Client: The target is the methylmalonic aciduria and homocystinuria type D protein from Cyanophyceae.

Target sequence: MEYSIHPPSPFIEQHWQSLLPDWSTPVLSLLIILQRSPACLIHDTSTSEQSKQYLRDRFIQLAQPIVEYLNQHRHRAEIFDPQTGFPYSSPHHRTPLNDVAVVHASLGYRLEQHGHCYCLLHPIWGTSVYPSIVMATVPPPLLHRLTMKLLQEAGGTH

Starting minibinder: VLRLTIKLPGLRIDIEILIYEDDGDTLIIIAITIYIYDERLGRYIRYIRYIVFDSKGRVTWTPPRYYDN

The two are predicted to dock like this:
Amino acid sequence: MEYSIHPPSPFIEQHWQSLLPDWSTPVLSLLIILQRSPACLIHDTSTSEQSKQYLRDRFIQLAQPIVEYLNQHRHRAEIFDPQTGFPYSSPHHRTPLNDVAVVHASLGYRLEQHGHCYCLLHPIWGTSVYPSIVMATVPPPLLHRLTMKLLQEAGGTH
Amino acid sequence: VLRLTIKLPGLRIDIEILIYEDDGDTLIIIAITIYIYDERLGRYIRYIRYIVFDSKGRVTWTPPRYYDN
Repeated sequence: MEYSIHPPSPFIEQHWQSLLPDWSTPVLSLLIILQRSPACLIHDTSTSEQSKQYLRDRFIQLAQPIVEYLNQHRHRAEIFDPQTGFPYSSPHHRTPLNDVAVVHASLGYRLEQHGHCYCLLHPIWGTSVYPSIVMATVPPPLLHRLTMKLLQEAGGTH
Repeated sequence: VLRLTIKLPGLRIDIEILIYEDDGDTLIIIAITIYIYDERLGRYIRYIRYIVFDSKGRVTWTPPRYYDN
């Protein structure tokens, strides 16, 4: 698993109100979490779907403490559900997030076409990568400070 | 919040000073956004940099990456 902190991509900077209709404050930072899959994710198999479900659940478990901390401290943060592209805590949906496009824009990772879709190409893991996004109303330096602290507390026993 | 915008032909600079409290520490974050018109692409290219002041002094911030295998 790796993570990185970014300013909003140009798309998010321009369209955050469509992505987060309940927000009155713009997105100032992204947390991108990338997880390596033990199984190939580019095929629609039961093994592929089970791996995606596991990685989704792990992402939500890791990200929720960060979101809760920010909301408790008079800021906003939201998990985007990698399965649906919609806010995890808000069922009101206008535009789903394309998390692969966010990673491409923010990290410059290439896209690879497989069948009818584009997959993210990780420089080390290839197409065995599961992208996930948190958005926040604090600038990247503060989100980074909090992410380091909270991920270390949640399970940084390595 | 203090905001300054400088506009020139093919160049825009936005400077924002943001103040936050975290764990009783005051953070002053200077966000510098530079837009440069790229004639080849026919659009502005955005560059953003942050300068952070905390109780330990000034720090230039670069987005980190962490690998945890």

Consultant: Every structure and outcome here comes from computed predictions, not from measurements.

Client: Binder residue D25, on strand 3, forms a salt bridge with target R145. Is the D25Y mutant a poorer binder than the starting design?

Consultant: Yes, it is predicted to be far poorer, so the start remains the running best. Tyrosine rests against target R145 without pairing with its charge, and binder D22 loses its hydrogen bond to target Y69. That arginine probably needs an acidic partner here.

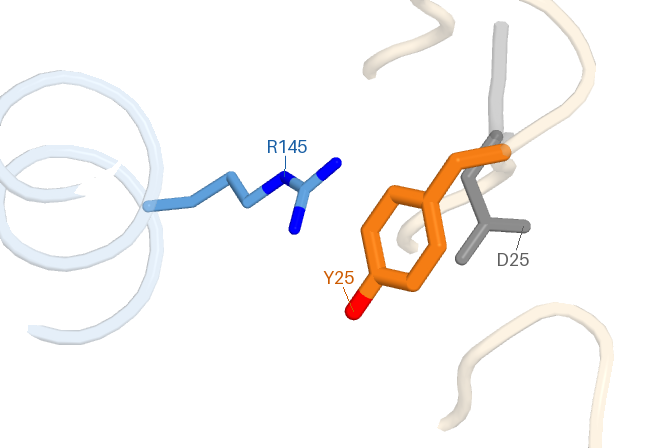
D25Y beside target R145, with the old binder laid onto the new pose, the old side chain gray, the new one orange and the target blue. In every panel, a dashed line is a polar contact in that particular model; the text follows the consensus of the predictions, so the two can differ.

Client: Binder V59, on strand 5, has no lasting contact with the target. Does V59S improve binding?

Consultant: Yes, in the prediction, and it becomes the running best. Serine makes no stable contact either, but the binder shifts, bringing its P63 and P64 against target P7 and H6. Any benefit seems indirect.

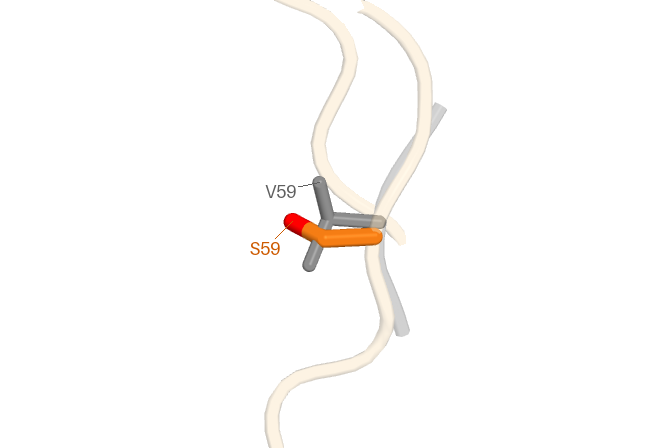
V59S, with no target residue near enough to draw.

Client: On strand 2, binder L18 lies against target P139. Does L18R help, hurt or make no difference?

Consultant: It helps predicted binding and is carried forward. Arginine leans on target L28, while binder D22 adds packing and a backbone hydrogen bond with target R145. The new side chain forms no salt bridge with the target, so the gain may come from better seating of this strand.

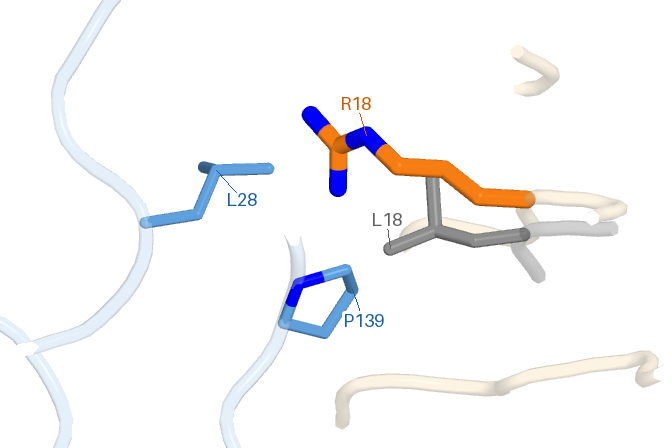
L18R with target L28 and P139.

Client: Binder T62 sits in a loop without a regular target partner. Is T62I an upgrade or a downgrade?

Consultant: Neither; it is modelled as a sideways move, and T62 stays. Isoleucine also finds no partner, so its extra hydrophobic surface presumably goes unused.

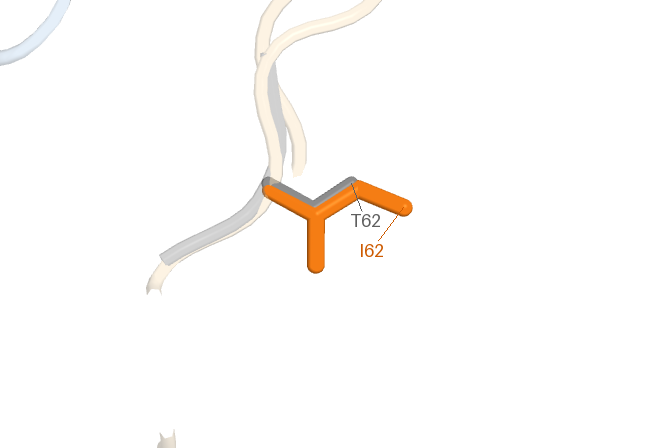
T62I, with no target residue within drawing range.

Client: Binder Y20 on strand 2 touches target H75, P139 and L142, loop residue D23 pairs with target K149, and I29 on strand 3 covers target P139 and P141. Is Y20H/D23N/I29V a poorer binder than the running best?

Consultant: Yes, it is expected to be poorer and is dropped. H20 loses target H75, V29 loses target P141, and N23 gives up the salt bridge, only grazing target Y69. Binder D22 also lets go of target R145. Smaller side chains and lost charge pairing could both contribute.

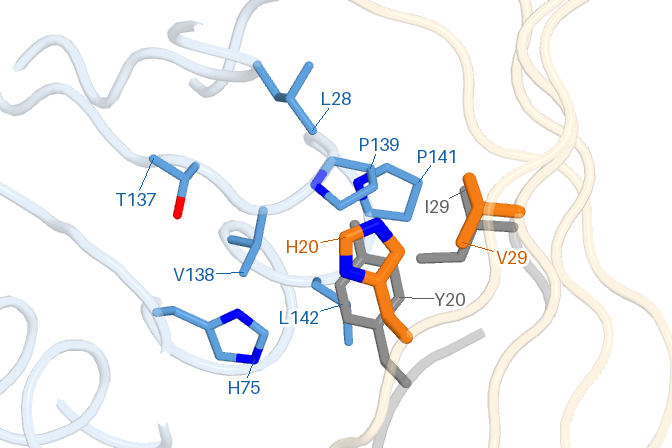
Y20H and I29V among target L28, H75, T137, V138, P139, P141 and L142.

Client: Binder loop residue Y66 rests on target L107 and Y109. Does Y66V improve binding?

Consultant: No, the prediction is roughly neutral, and the running best stands. Valine touches target E2 instead, suggesting that the ring's contacts are dispensable or easily replaced.

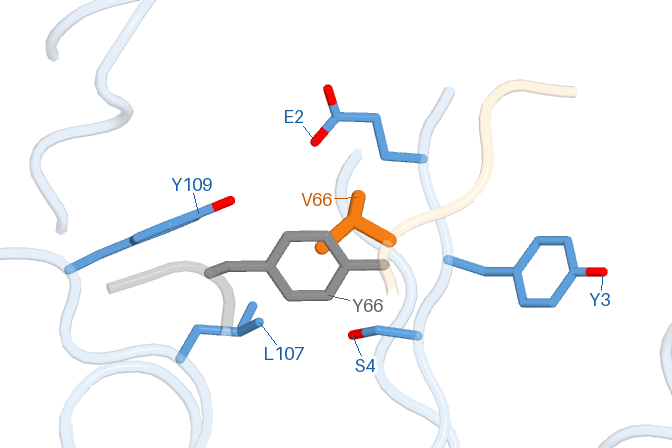
Y66V with target E2, Y3, S4, L107 and Y109, the old binder overlaid on the new pose.

Client: Binder Y20 contacts target H75, P139 and L142. On strand 4, R46 pairs with target E13 and hydrogen-bonds to the target's P8 backbone, while I48 meets target P7. How would you rate Y20W/R46E/I48A?

Consultant: It hurts predicted binding badly and is discarded. Tryptophan adds target L28 and V138, but E46 merely brushes target P7 and A48 loses contact. The pose moves, and binder D22 loses hydrogen bonds. Placing an acid near target E13 is a plausible cause, though the three effects cannot be separated.

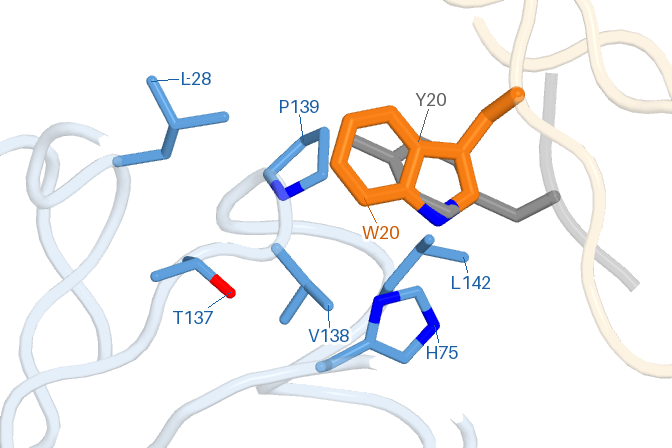
Y20W with target L28, H75, T137, V138, P139 and L142.

Client: Binder loop residue Y67 only skims target L107, G108 and Y109. Is Y67H an upgrade or a downgrade?

Consultant: Neither, by prediction, so Y67 stays. Histidine settles against target S106, apparently trading one minor contact for another.

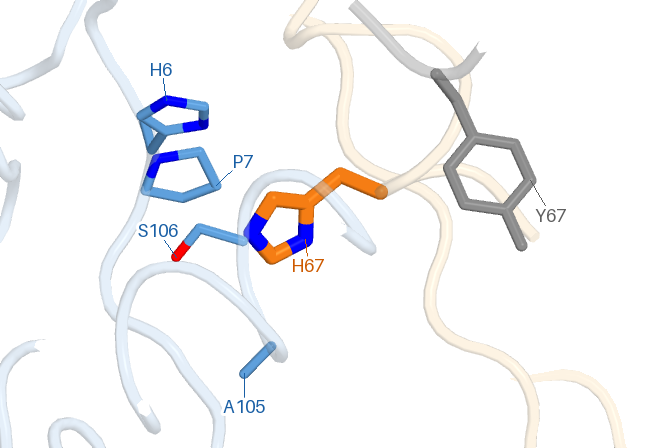
Y67H with target H6, P7, A105 and S106, the old binder overlaid on the new pose.

Client: Binder R18 touches target L28, while Y20 and I29 together cover target H75, P139, P141 and L142. Is R18A/Y20Q/I29E a poorer binder than the running best?

Consultant: Yes, far poorer in the prediction, and it is not kept. No reliable bound arrangement emerges, so new contacts cannot be read. Removing packing surface and putting a charge against the target's prolines probably suits this largely nonpolar patch poorly.

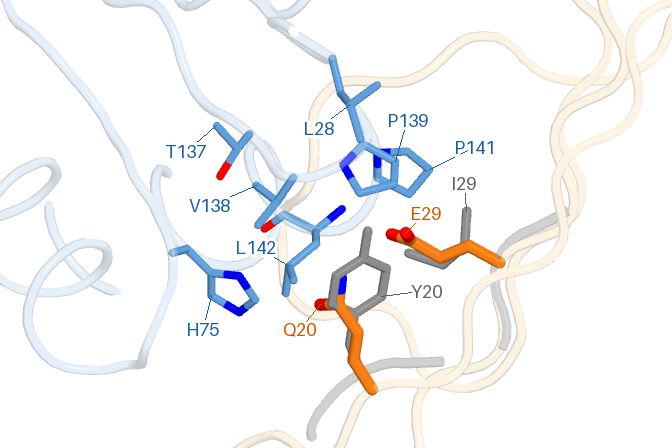
Y20Q and I29E laid onto the earlier pose, with target residues including H75, P139, P141 and L142.

Client: Binder I29 sits against target P139 and P141. Does I29L alone improve binding?

Consultant: No, it makes predicted binding worse, so I29 stays. Leucine reaches both prolines, but binder D22 loses its packing and backbone hydrogen bond with target R145. The two side chains are isomers, which suggests that shape here affects how the neighboring strand sits.

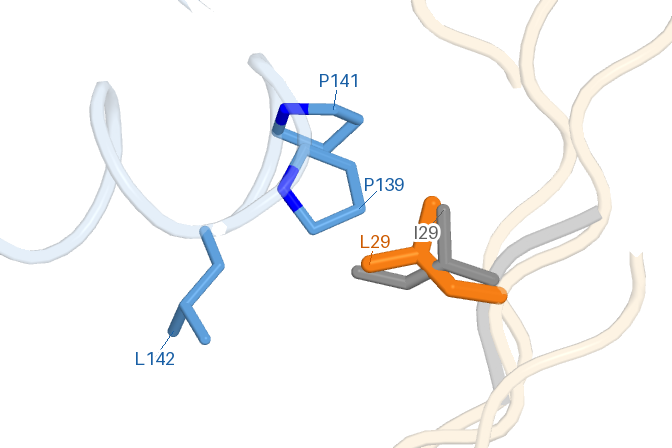
I29L with target P139, P141 and L142.

Client: Binder W61, on strand 5, contacts target I5, P140 and P141 and hydrogen-bonds to target H144. Rate W61F: helps, hurts or neutral?

Consultant: Neutral as modelled, and W61 is retained. Phenylalanine touches all four residues without the hydrogen bond, and binder Y35 loses its bond to target E13. Aromatic packing seems to matter more than either bond.

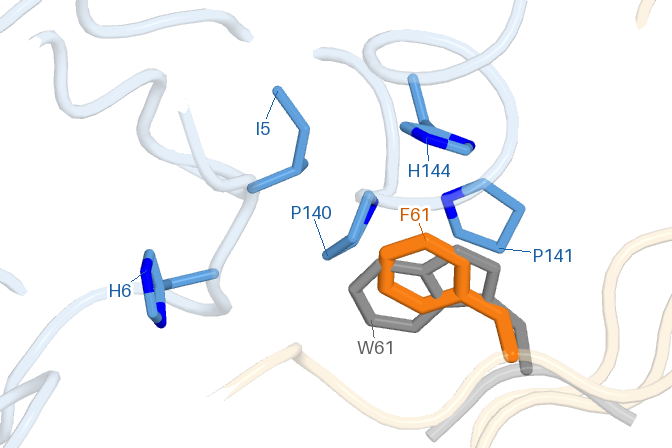
W61F with target I5, H6, P140, P141 and H144.

Client: Binder L27, on strand 3, lies along target R145. Is L27M an upgrade or a downgrade?

Consultant: Neither; predicted binding is similar, and L27 stays. Methionine also reaches target L142, while binder D22 loses its packing and backbone hydrogen bond with target R145. Gains and losses may cancel.

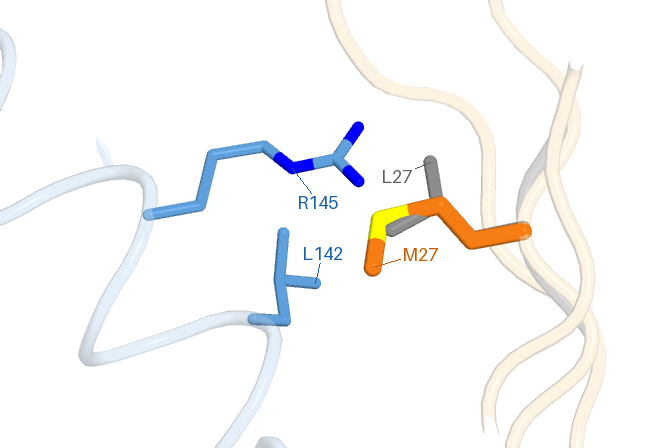
L27M with target L142 and R145.

Client: Binder R46 holds target E13 and the P8 backbone. In the binder's loops, D54 grazes target R145 and P63 rests on target P7. Is R46M/D54Y/P63I a poorer binder than the running best?

Consultant: Yes, it is computed to be much poorer and is set aside. Its placement on the target is uncertain. Methionine cannot reproduce arginine's polar interactions, a likely cost, but either loop substitution could share the blame.

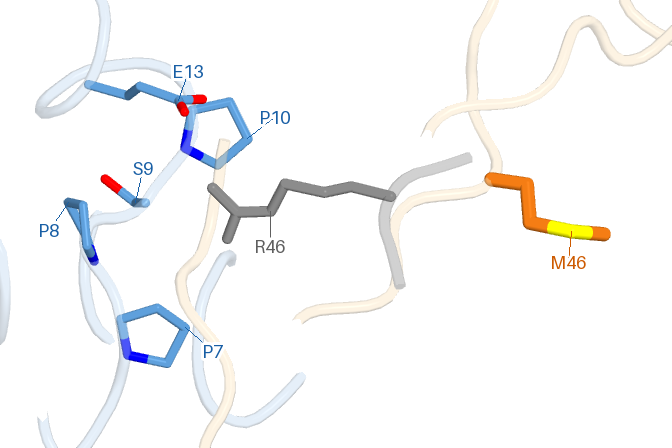
R46M laid onto the earlier pose, with target P7, P8, S9, P10 and E13.

Client: Binder Y67 still lightly brushes target L107, G108 and Y109. Does Y67V improve binding?

Consultant: No, it is predicted to be about neutral and is not adopted. Valine makes no persistent contact. Together with Y67H, this suggests that the position contributes little in this design.

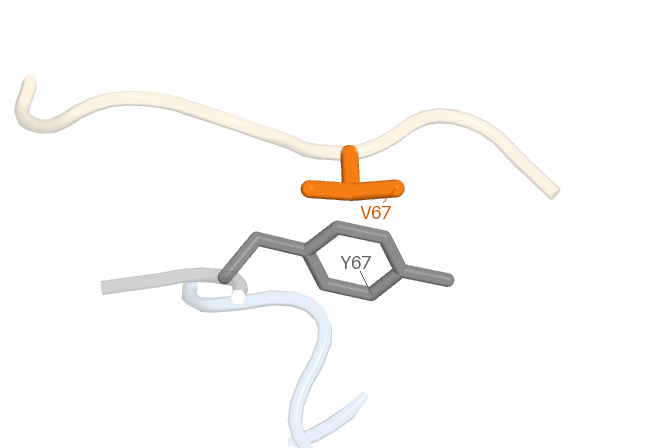
Y67V, with the old binder overlaid on the new pose and no target residue close enough to show.

Client: Binder R46 engages target E13 and P8, Y50 on strand 4 covers target P140 and P141, and Y67 has those glancing contacts. How does R46K/Y50L/Y67K rate?

Consultant: It hurts greatly in the prediction, leaving the running best unchanged. K46 hardly reaches target E13, L50 only skims target P139 to P141, and K67 has no partner. The binder shifts, and its I29 loses target P141. Keeping just the charge at 46 and the hydrophobicity at 50 appears insufficient, though neither substitution is tested alone.

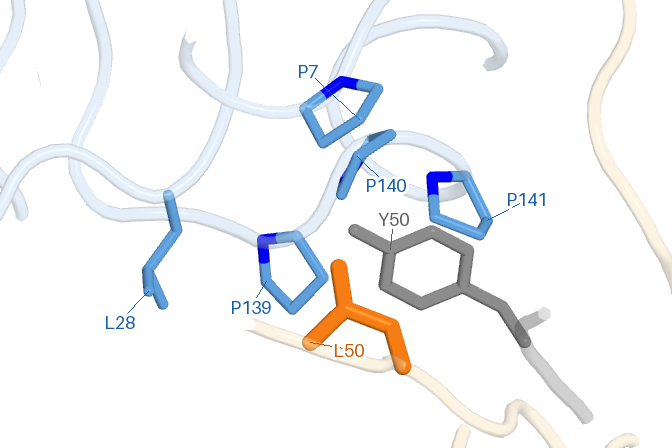
Y50L with target P7, L28, P139, P140 and P141.

Client: In the binder's loops, L41 and R65 currently lack stable target contacts, while Y66 touches target L107 and Y109. Is L41R/R65Y/Y66D an upgrade or a downgrade?

Consultant: A predicted upgrade, and all three substitutions enter the running best. Y65 lies across target S106, L107 and G108, while R41 and D66 have no regular partners. Binder R46 and Y67 gain contact with target P10, and binder P64 with target L107. The new ring may seat this loop better, but the credit belongs to the set.

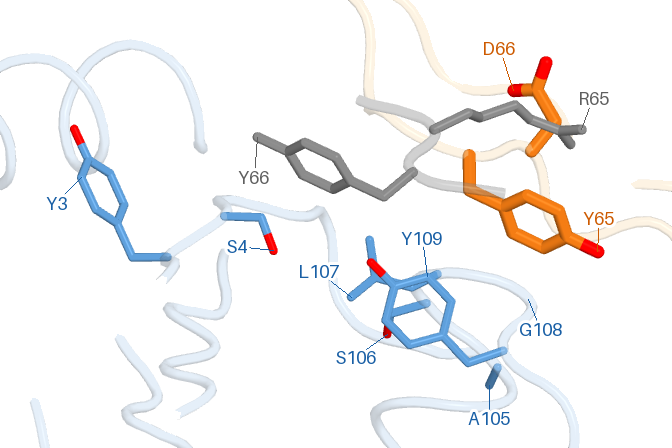
R65Y and Y66D with target Y3, S4 and A105 through Y109.

Client: Binder D22, on strand 2, forms salt bridges with target R145 and K149, hydrogen-bonds to Y69 and R145, and touches L142. Binder R46 engages target P8, P10 and E13, and binder Y50 covers target P140 and P141. Is D22S/R46A/Y50W a poorer binder than the running best?

Consultant: Yes, it is expected to be far poorer and is rejected. There is no dependable pose to inspect. Removing charged anchors at two separate sites is probably costly, and the effect of the larger ring is unknown.

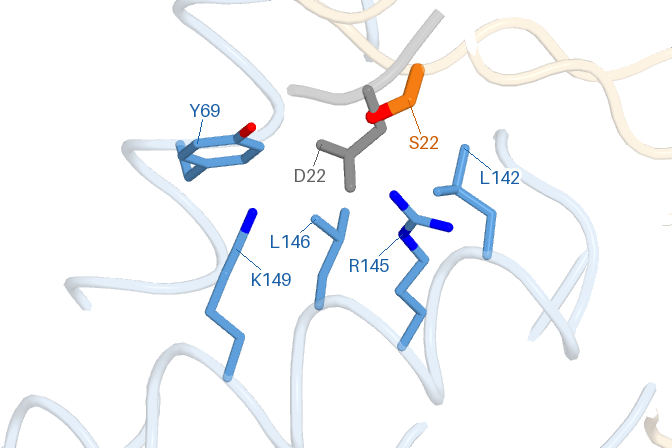
D22S laid onto the earlier pose, with target Y69, L142, R145, L146 and K149.

Client: Binder I29 still rests on target P139 and P141. Does I29M improve binding?

Consultant: No, modelled binding worsens, and I29 stays. Methionine keeps both prolines and adds target L142, but binder D22 loses its backbone hydrogen bond to target R145, and binder R46 and P64 lose target P10 and L107, respectively. As with leucine, a different shape may unsettle the fit elsewhere.

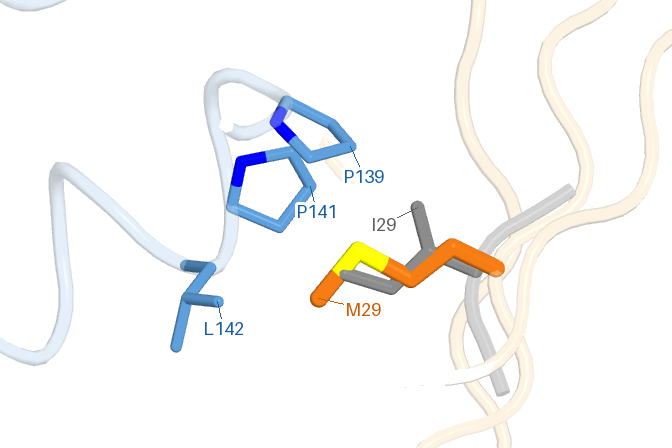
I29M with target P139, P141 and L142.

Client: Binder D23 pairs with target K149, binder I29 meets target P139 and P141, and binder P63 touches target P7. Does D23E/I29K/P63S help, hurt or change nothing?

Consultant: It hurts predicted binding severely and is not kept. No trustworthy pose results. Lysine against the nonpolar prolines is a reasonable suspect, although the other substitutions may also matter.

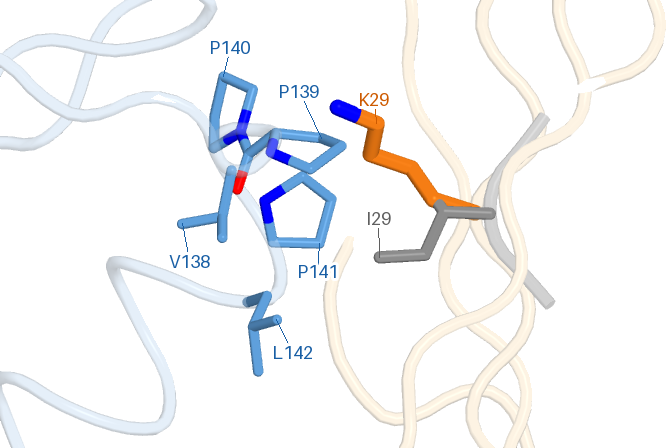
I29K laid onto the earlier pose, with target V138 through L142.

Client: Which design is best overall?

Consultant: The one carrying L18R/L41R/V59S/R65Y/Y66D. It is predicted to bind far better than the start, with a confidently modelled interface.

Final sequence: VLRLTIKLPGLRIDIEIRIYEDDGDTLIIIAITIYIYDERRGRYIRYIRYIVFDSKGRSTWTPPYDYDN

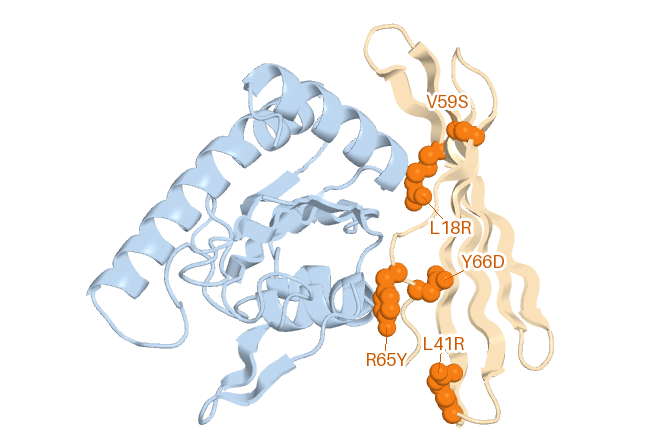
The final complex, with the target pale blue, the binder pale orange and side chains that differ from the start as orange spheres.

Client: What does this target want from a binder?

Consultant: The predictions favor a close nonpolar fit over target P139 to L142, supplied by binder Y20, I29, Y50, V52 and W61. Position 29 prefers isoleucine even to leucine or methionine, whereas 61 accepts phenylalanine and nearby 27 accepts methionine. Tyrosines at 20 and 50 look worth keeping, though they are only changed alongside other residues.

Around that patch, they favor complementary charges: acids at binder 22, 23 and 25 facing target R145 and K149, and arginine at binder 46 reaching target E13 and the P8 backbone. They also favor arginine at binder 18, serine at 59, and the loop combination that lays binder Y65 over target S106 to G108. Binder positions 62, 66 and 67 tolerate the single substitutions tried.

They argue against trading the binder's D25 salt bridge for aromatic packing. With less certainty, because the evidence comes from combined substitutions, they also argue against a charge at binder 29, replacing R46, or removing the acids at 22 and 23. An added local contact is no gain if it loosens these anchors elsewhere.